# Reading a minibinder interface on a Rickettsia IS110 transposase

The surface covered by this binder consisted of two helical stretches of the target and the loop following each, a mixture of exposed hydrophobic side chains, polar side chains and accessible backbone. The target was an IS110 family transposase from an unclassified Rickettsia, possibly a single domain of it, and the binder was a 79-residue miniprotein that presented two helices.

Target sequence: MVTTYIGVDVSKKTLNIYLPATNKAFEVTNDQHGFTIMLSTINKYYPALSELVVVFEPTGGYEHNLREFLKINKLPFATVHPNKMRSYAKARGWLAKTDNIDSKLLHDYATCFIKKKGTIISI

Starting binder: HSEEGLSEEERRKRIRAYAANILLLARFIRNLTKELREAIKKAKSKEDKKRARNLARMIITFSTMIRNNARMIRRLLAQ

Predicted complex (target, then binder):
């Protein structure tokens, strides 16, 4: 069984979601409506919703609503430490030009390093 | 997405995944419906009515996902 990590870049008003299957990202609003559209969009490419892990970094509280949504709906997720993301990005040559962490980088990091940490079963 | 060229094993695996999704989505709708019924009973303000509309919108989205998952199962079974 291969776990697919869906990287999500969380901002105040929006989420940017990277889909590995298409090598593209899409954007939804950072609210309940946006979260349901996110799931609908992901399900078009990934039949097994419960085998996906949503990955994001803490962003000073903007991630709270997404985290609660995933917990309530019992969808797996993981958070990554920002300092580790910055170090990983440098090691990969990703941030040679910018400090931005994007949803594709989150996916890439999780695929390589997040095995059994940060997984939450929502209640 | 692309169903052509799938092995019999992969086709069965996708059918099971879509069926599992329908169970999951049905549970989401059941919980949202309980919240919606309570919100309708208490809806007096603009804020209360907005909450009820948002809950209904989420139920619609999850119902659409159920329909799409069921259609994928029918398509795969027809092969």
């Amino acid at each position: 069984m291969v776990t697919t990590y869906i990287g999500v870049d969380v901002s105040k008003k929006t989420l940017n979601i990277y889909l590995p299957a298409t090598n593209k990202a899409f954007e939804v609003t950072n609210d309940q409506h946006g979260f349901t559209i996110m799931l609908s969009t992901i399900n078009k490419y990934y039949p097994a919703l419960s085998e996906l892990v949503v990955v994001f970094e803490p962003t000073g509280g903007y991630e709270h609503n997404l985290r609660e949504f995933l917990k309530i709906n019992k969808l797996p997720f993981a958070t990554v430490h920002p300092n580790k993301m910055r170090s990983y990005a440098k090691a990969r040559g990703w941030l040679a030009k910018t400090d931005n962490i994007d949803s594709k980088l989150l996916h890439d990091y999780a695929t390589c390093f997040i095995k059994k940490k940060g997984t939450i079963i929502s209640i | 997405h692309s169903e052509e060229g799938l092995s019999e094993e992969e086709r069965r695996k996708r059918i099971r995944a879509y069926a599992a999704n329908i169970l999951l989505l049905a549970r989401f709708i059941r919980n949202l419906t309980k919240e919606l019924r309570e919100a309708i009973k208490k809806a007096k303000s603009k804020e209360d009515k907005k909450r009820a509309r948002n809950l209904a919108r989420m139920i619609i989205t999850f119902s659409t996902m159920i329909r799409n998952n069921a259609r994928m199962i029918r398509r795969l079974l027809a092969q």

All structures and changes in binding described here came from computation, and none from experiment. Each mutant was built on and compared with the template, meaning the best design up to that point.

## The surface around target N43 and P47

H1Q, at the binder's N-terminus, left predicted affinity essentially unchanged. The histidine had made a hydrogen bond to the backbone of target K44, whereas glutamine only grazed target K44 and Y45. A bond from an exposed chain end was probably worth little, and the template kept H1.

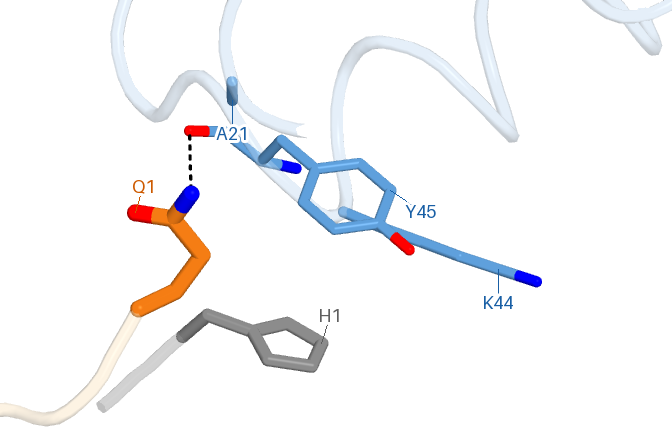
H1Q beside target A21, K44 and Y45, with the old side chain in gray, the new one in orange and target residues in blue. In every panel, a dashed line is a polar contact in that particular model; the text goes by what most predictions agree on, which may be fewer bonds.

M65F, in the binder's second helix, lowered predicted affinity. Methionine had lain across target L39, S40 and N43, and the mutant could not be placed reliably on the target. Both residues are hydrophobic, but a flexible chain can follow a helical surface in ways that a rigid ring may not. M65 stayed.

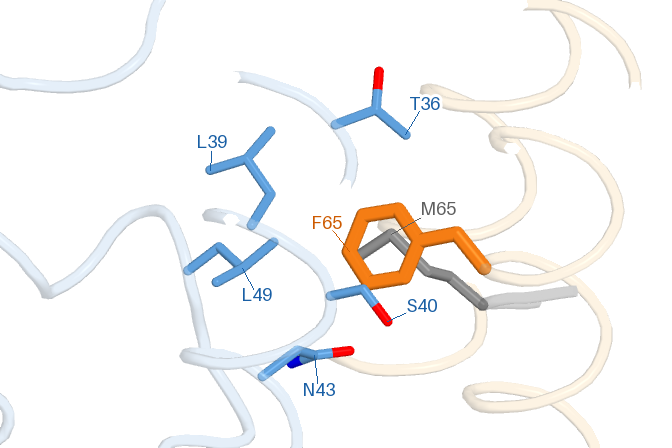
M65F with target T36, L39, S40, N43 and L49.

Predicted affinity also fell with Y18F, in the first helix. Tyrosine had rested against target P47, a common pairing of an aromatic ring with proline. The replacement removed only the hydroxyl, yet the modelled complex became uncertain. No hydrogen bond to the target had been seen for that group, so the contacts did not explain the loss. Y18 was retained.

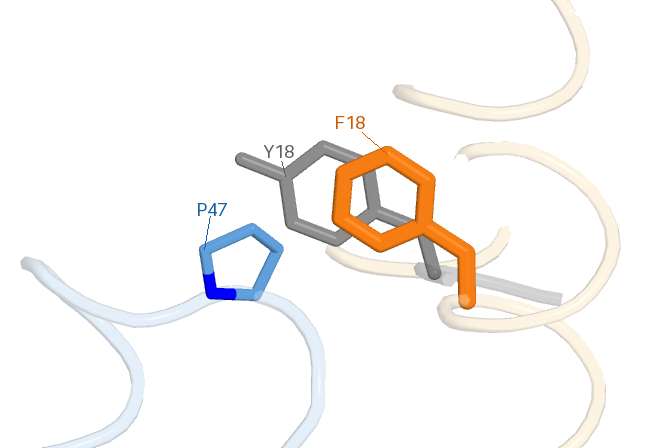
Y18F next to target P47.

## The surface around target L49 and N73

F28I raised predicted affinity. Like phenylalanine, isoleucine touched target N73, but the contacts around it changed. Binder L24 now met target L49 and L75, and binder R27 reached target N73, while binder R57 no longer leaned on target H33. The smaller side chain may have let the first helix settle closer to the target. This mutant became the template.

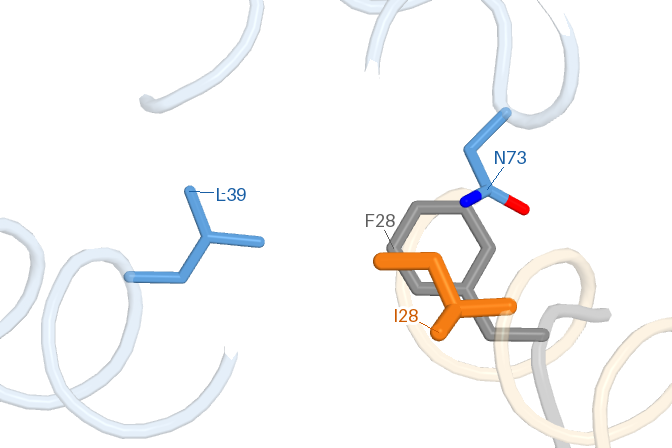
F28I with target L39 and N73.

With L24Y, predicted affinity was much lower. Leucine had nestled against target L49 and L75, and the tyrosine mutant had no dependable binding geometry. A long ring with a polar tip was probably a poor match for the space between two leucines, and the replacement was dropped.

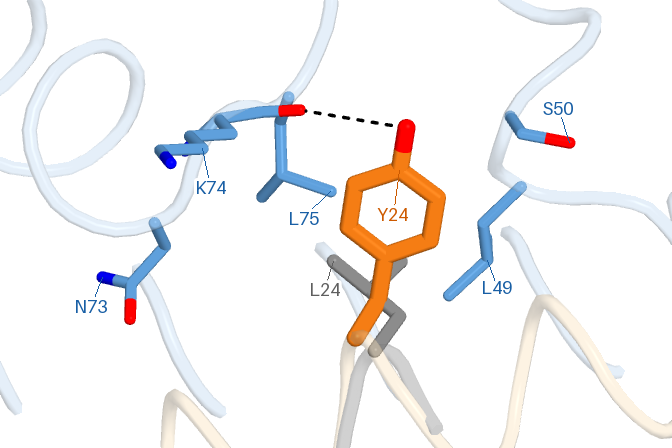
L24Y among target L49, S50, N73, K74 and L75.

M65H lowered predicted affinity sharply. In place of methionine's contacts with target L39, S40 and N43, there was again no trustworthy arrangement of the two chains. Both a nonpolar ring and a polar one had now done worse here, which suggested that methionine's slim, flexible shape mattered. The template kept it.

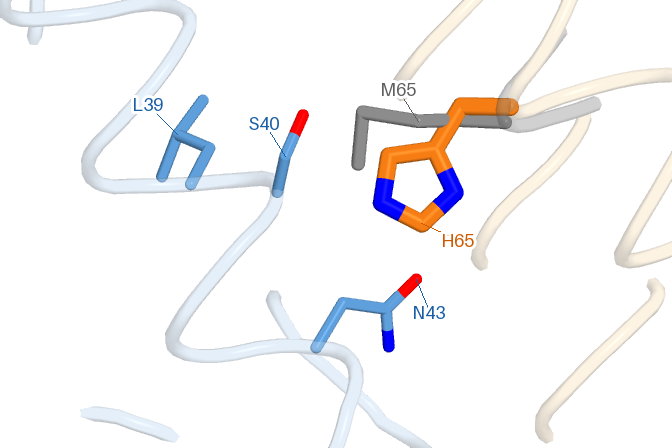
M65H facing target L39, S40 and N43.

A large drop in predicted affinity followed N21M. Asparagine had formed hydrogen bonds to the backbone of target P47 and L49 while also touching L49. Methionine has no amide with which to reproduce those bonds, and the mutant's position on the target was poorly defined. Covering backbone polar groups without satisfying them is generally costly, a likely reason for this result. N21 remained.

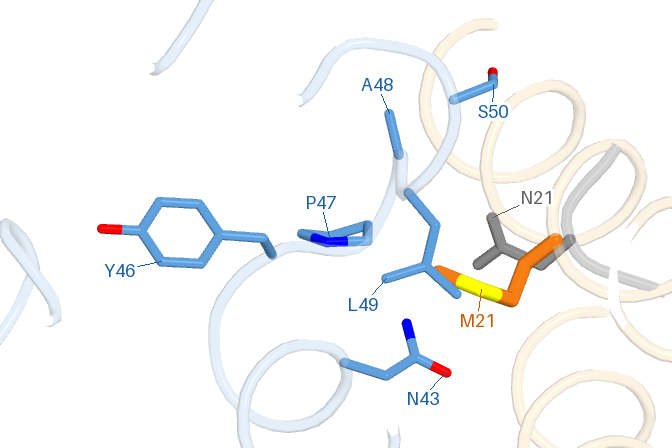
N21M, laid onto the earlier design's pose, with target N43, Y46, P47, A48, L49 and S50.

## The rim near target Q32 and I72

R57G gave higher predicted affinity. This second-helix arginine had bonded to target H33 in the starting design, but had no persistent partner in the template, and glycine had none either. Elsewhere, binder M65 lost touch with target L39. These contacts offered no explanation for the gain, and glycine usually destabilizes a helix, so the result made a poor general rule. G57 was carried forward.

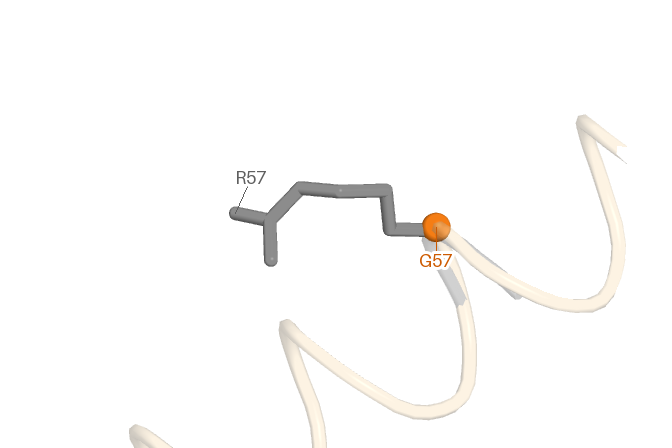
R57G, with no target residue near enough to be drawn.

N54S, about a turn earlier in the same helix, increased predicted affinity as well. Neither asparagine nor serine engaged the target consistently, so any effect was presumably indirect. S54 joined the template.

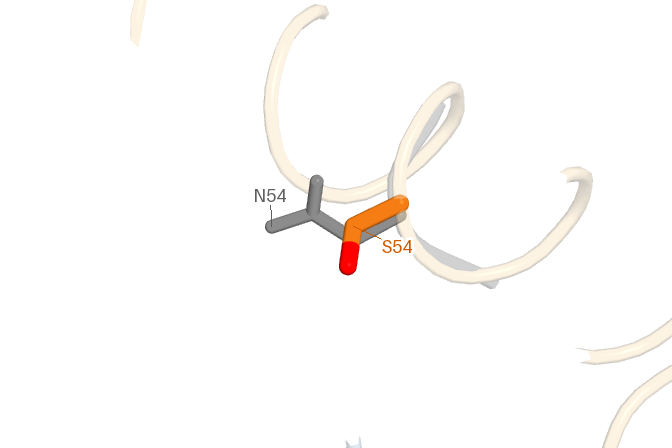
N54S, with no target residue within drawing range.

N31Q made predicted affinity far lower. In the template, this first-helix asparagine sat against target I72 and formed hydrogen bonds to the I72 backbone and to target N73. The mutant yielded no credible docked structure. Glutamine carries the same amide one methylene farther out, which probably put it out of register with its partners, a reminder that hydrogen bonds depend on distance and angle as well as chemistry. N31 was kept.

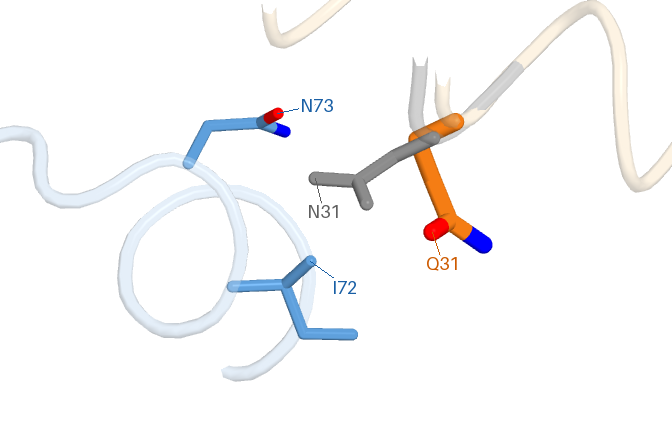
N31Q beside target I72 and N73.

Predicted affinity held about level with L55I. Leucine, in the second helix, had only brushed target Q32, and isoleucine made no lasting contact. That marginal touch appeared dispensable, but with nothing gained the template kept L55.

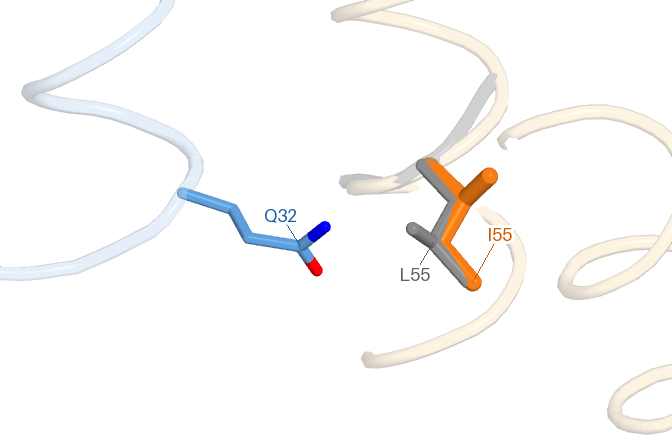
L55I near target Q32.

L55V reduced predicted affinity. Valine also failed to hold a contact with target Q32, but so had isoleucine, so that could not account for the difference. Valine is one carbon smaller and may have supported the binder's own packing less well. It was not adopted.

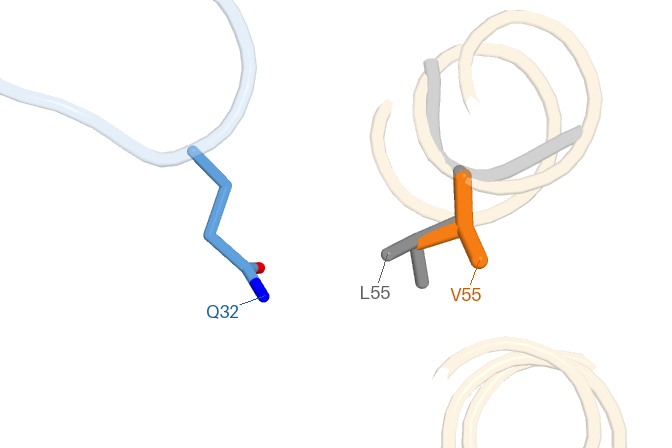
L55V near target Q32.

## The target's L49 patch and the helix bearing T36

For L24I+E35Q, predicted affinity was higher. Binder I24 preserved the contacts with target L49 and L75 and added target S50. Binder Q35 made a hydrogen bond to target Q32, as glutamate had, but without the charge. Binder R27 meanwhile gave up a hydrogen bond to the backbone of target N73. A better aliphatic fit, the neutral amide or both could have been responsible, since neither replacement was tested alone. Both entered the template.

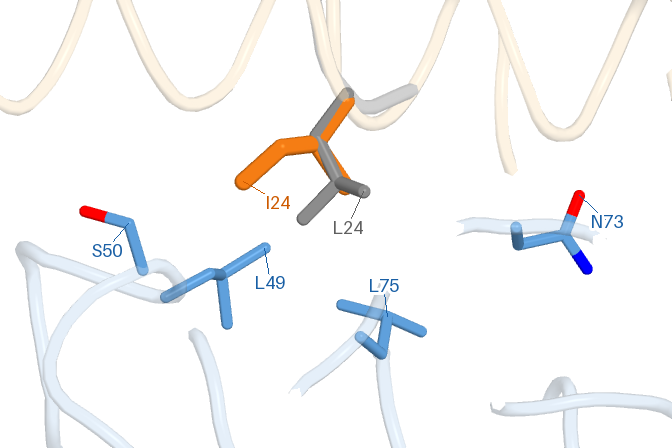
L24I with target L49, S50, N73 and L75.

T33S+T61I brought predicted affinity down. Binder position 33 had no regular target partner as either threonine or serine. Binder I61 lay against target T36, as threonine had, but binder I24 lost its contact with target L49. This hinted at a shift in how the binder sat, although it could not be assigned to either replacement. Neither was kept.

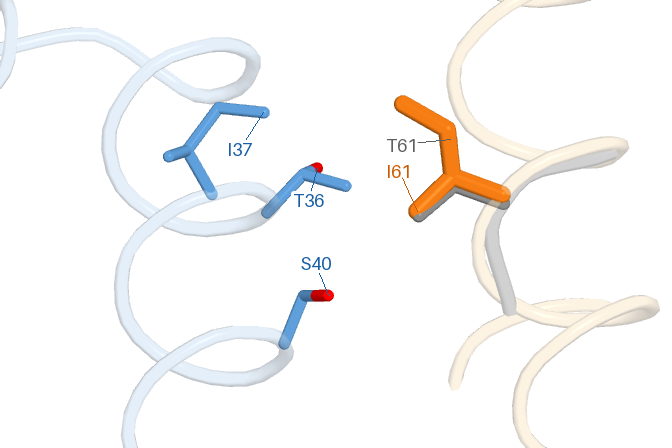
T61I with target T36, I37 and S40.

I60R made no appreciable difference to predicted affinity. Neither side chain at this second-helix position stayed in contact with the target, which probably explained why exchanging a hydrophobic group for a charged one mattered so little. I60 stayed.

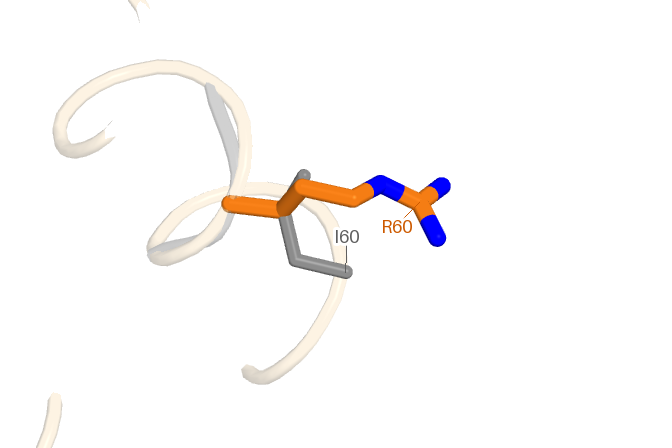
I60R, with no target residue close enough to show.

With K13R, in the first helix, predicted affinity was about the same. The replacement preserved a positive charge at a position that had no stable contact with the target before or after. The template kept K13.

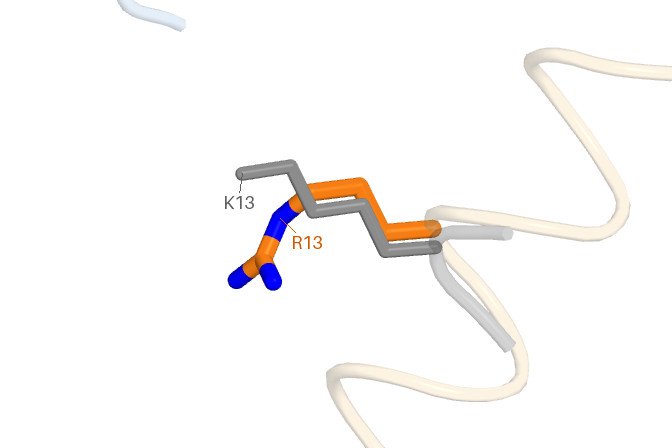
K13R, with no target residue nearby to draw.

M58I lowered predicted affinity substantially. Methionine had stretched from the second helix across target Q32, H33 and T36. Isoleucine still touched Q32 and H33 but lost T36, and although binder M65 regained target L39, this evidently did not compensate. A shorter side chain branched near the backbone probably could not span the same surface. M58 was retained.

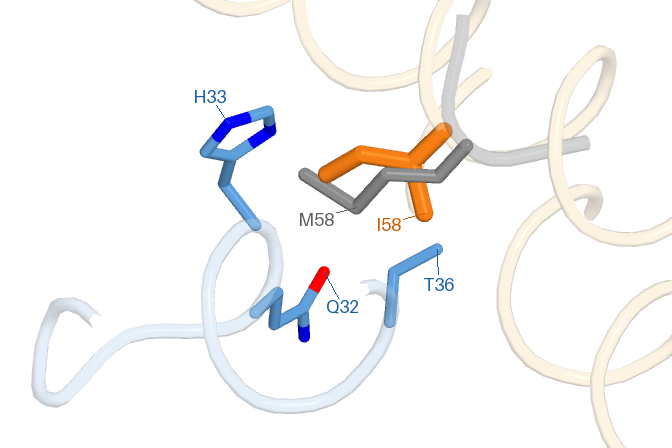
M58I against target Q32, H33 and T36.

## The whole interface

The best design was the template that emerged from L24I+E35Q, carrying L24I+F28I+E35Q+N54S+R57G relative to the start. Its predicted affinity was far higher than that of the starting binder, and its interface was modelled with confidence.

Final binder: HSEEGLSEEERRKRIRAYAANILILARIIRNLTKQLREAIKKAKSKEDKKRARSLAGMIITFSTMIRNNARMIRRLLAQ

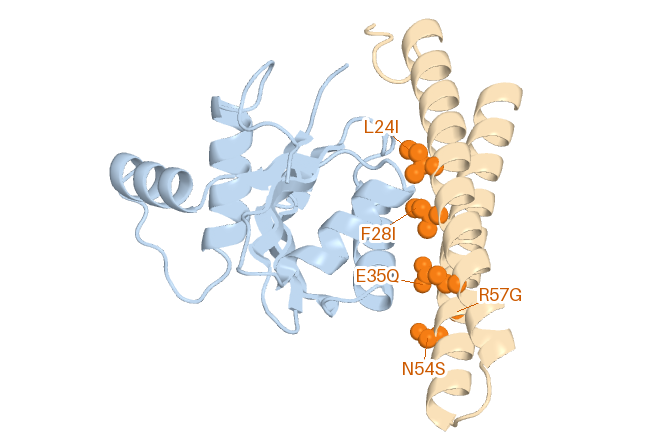
The final complex, with the target in pale blue, the binder in pale orange and side chains that differ from the start as orange spheres.

On the binder's first helix, the predictions favored short amides and compact hydrophobic side chains. Binder N21 bonded to the backbone of target P47 and L49, and binder N31 to the I72 backbone and N73. Between them, binder I24 fitted against target L49, S50 and L75, and binder I28 against target F69 and N73. Tyrosine was preferred to phenylalanine at binder position 18, over target P47. Binder A17, R27 and Q35 completed this face by meeting target A48, N73 with K74, and Q32, respectively, though their individual contributions were not isolated.

On the second helix, the predictions favored flexible methionines, with binder M58 across target Q32, H33 and T36 and binder M65 on target S40 and N43. Binder T61 and F62 flanked target T36, F62 also reached target L39, and binder N69 bonded to target N43. Serine at binder position 54 and glycine at 57 were favored for reasons the contacts did not reveal.

The choices to avoid, by these predictions, were rings at binder position 65, bulky aromatics at 24 and 28, isoleucine at 58, valine at 55, and longer side chains in place of N21 or N31. Overall, the modelled target favored precisely placed asparagines and closely fitting aliphatic side chains over added bulk.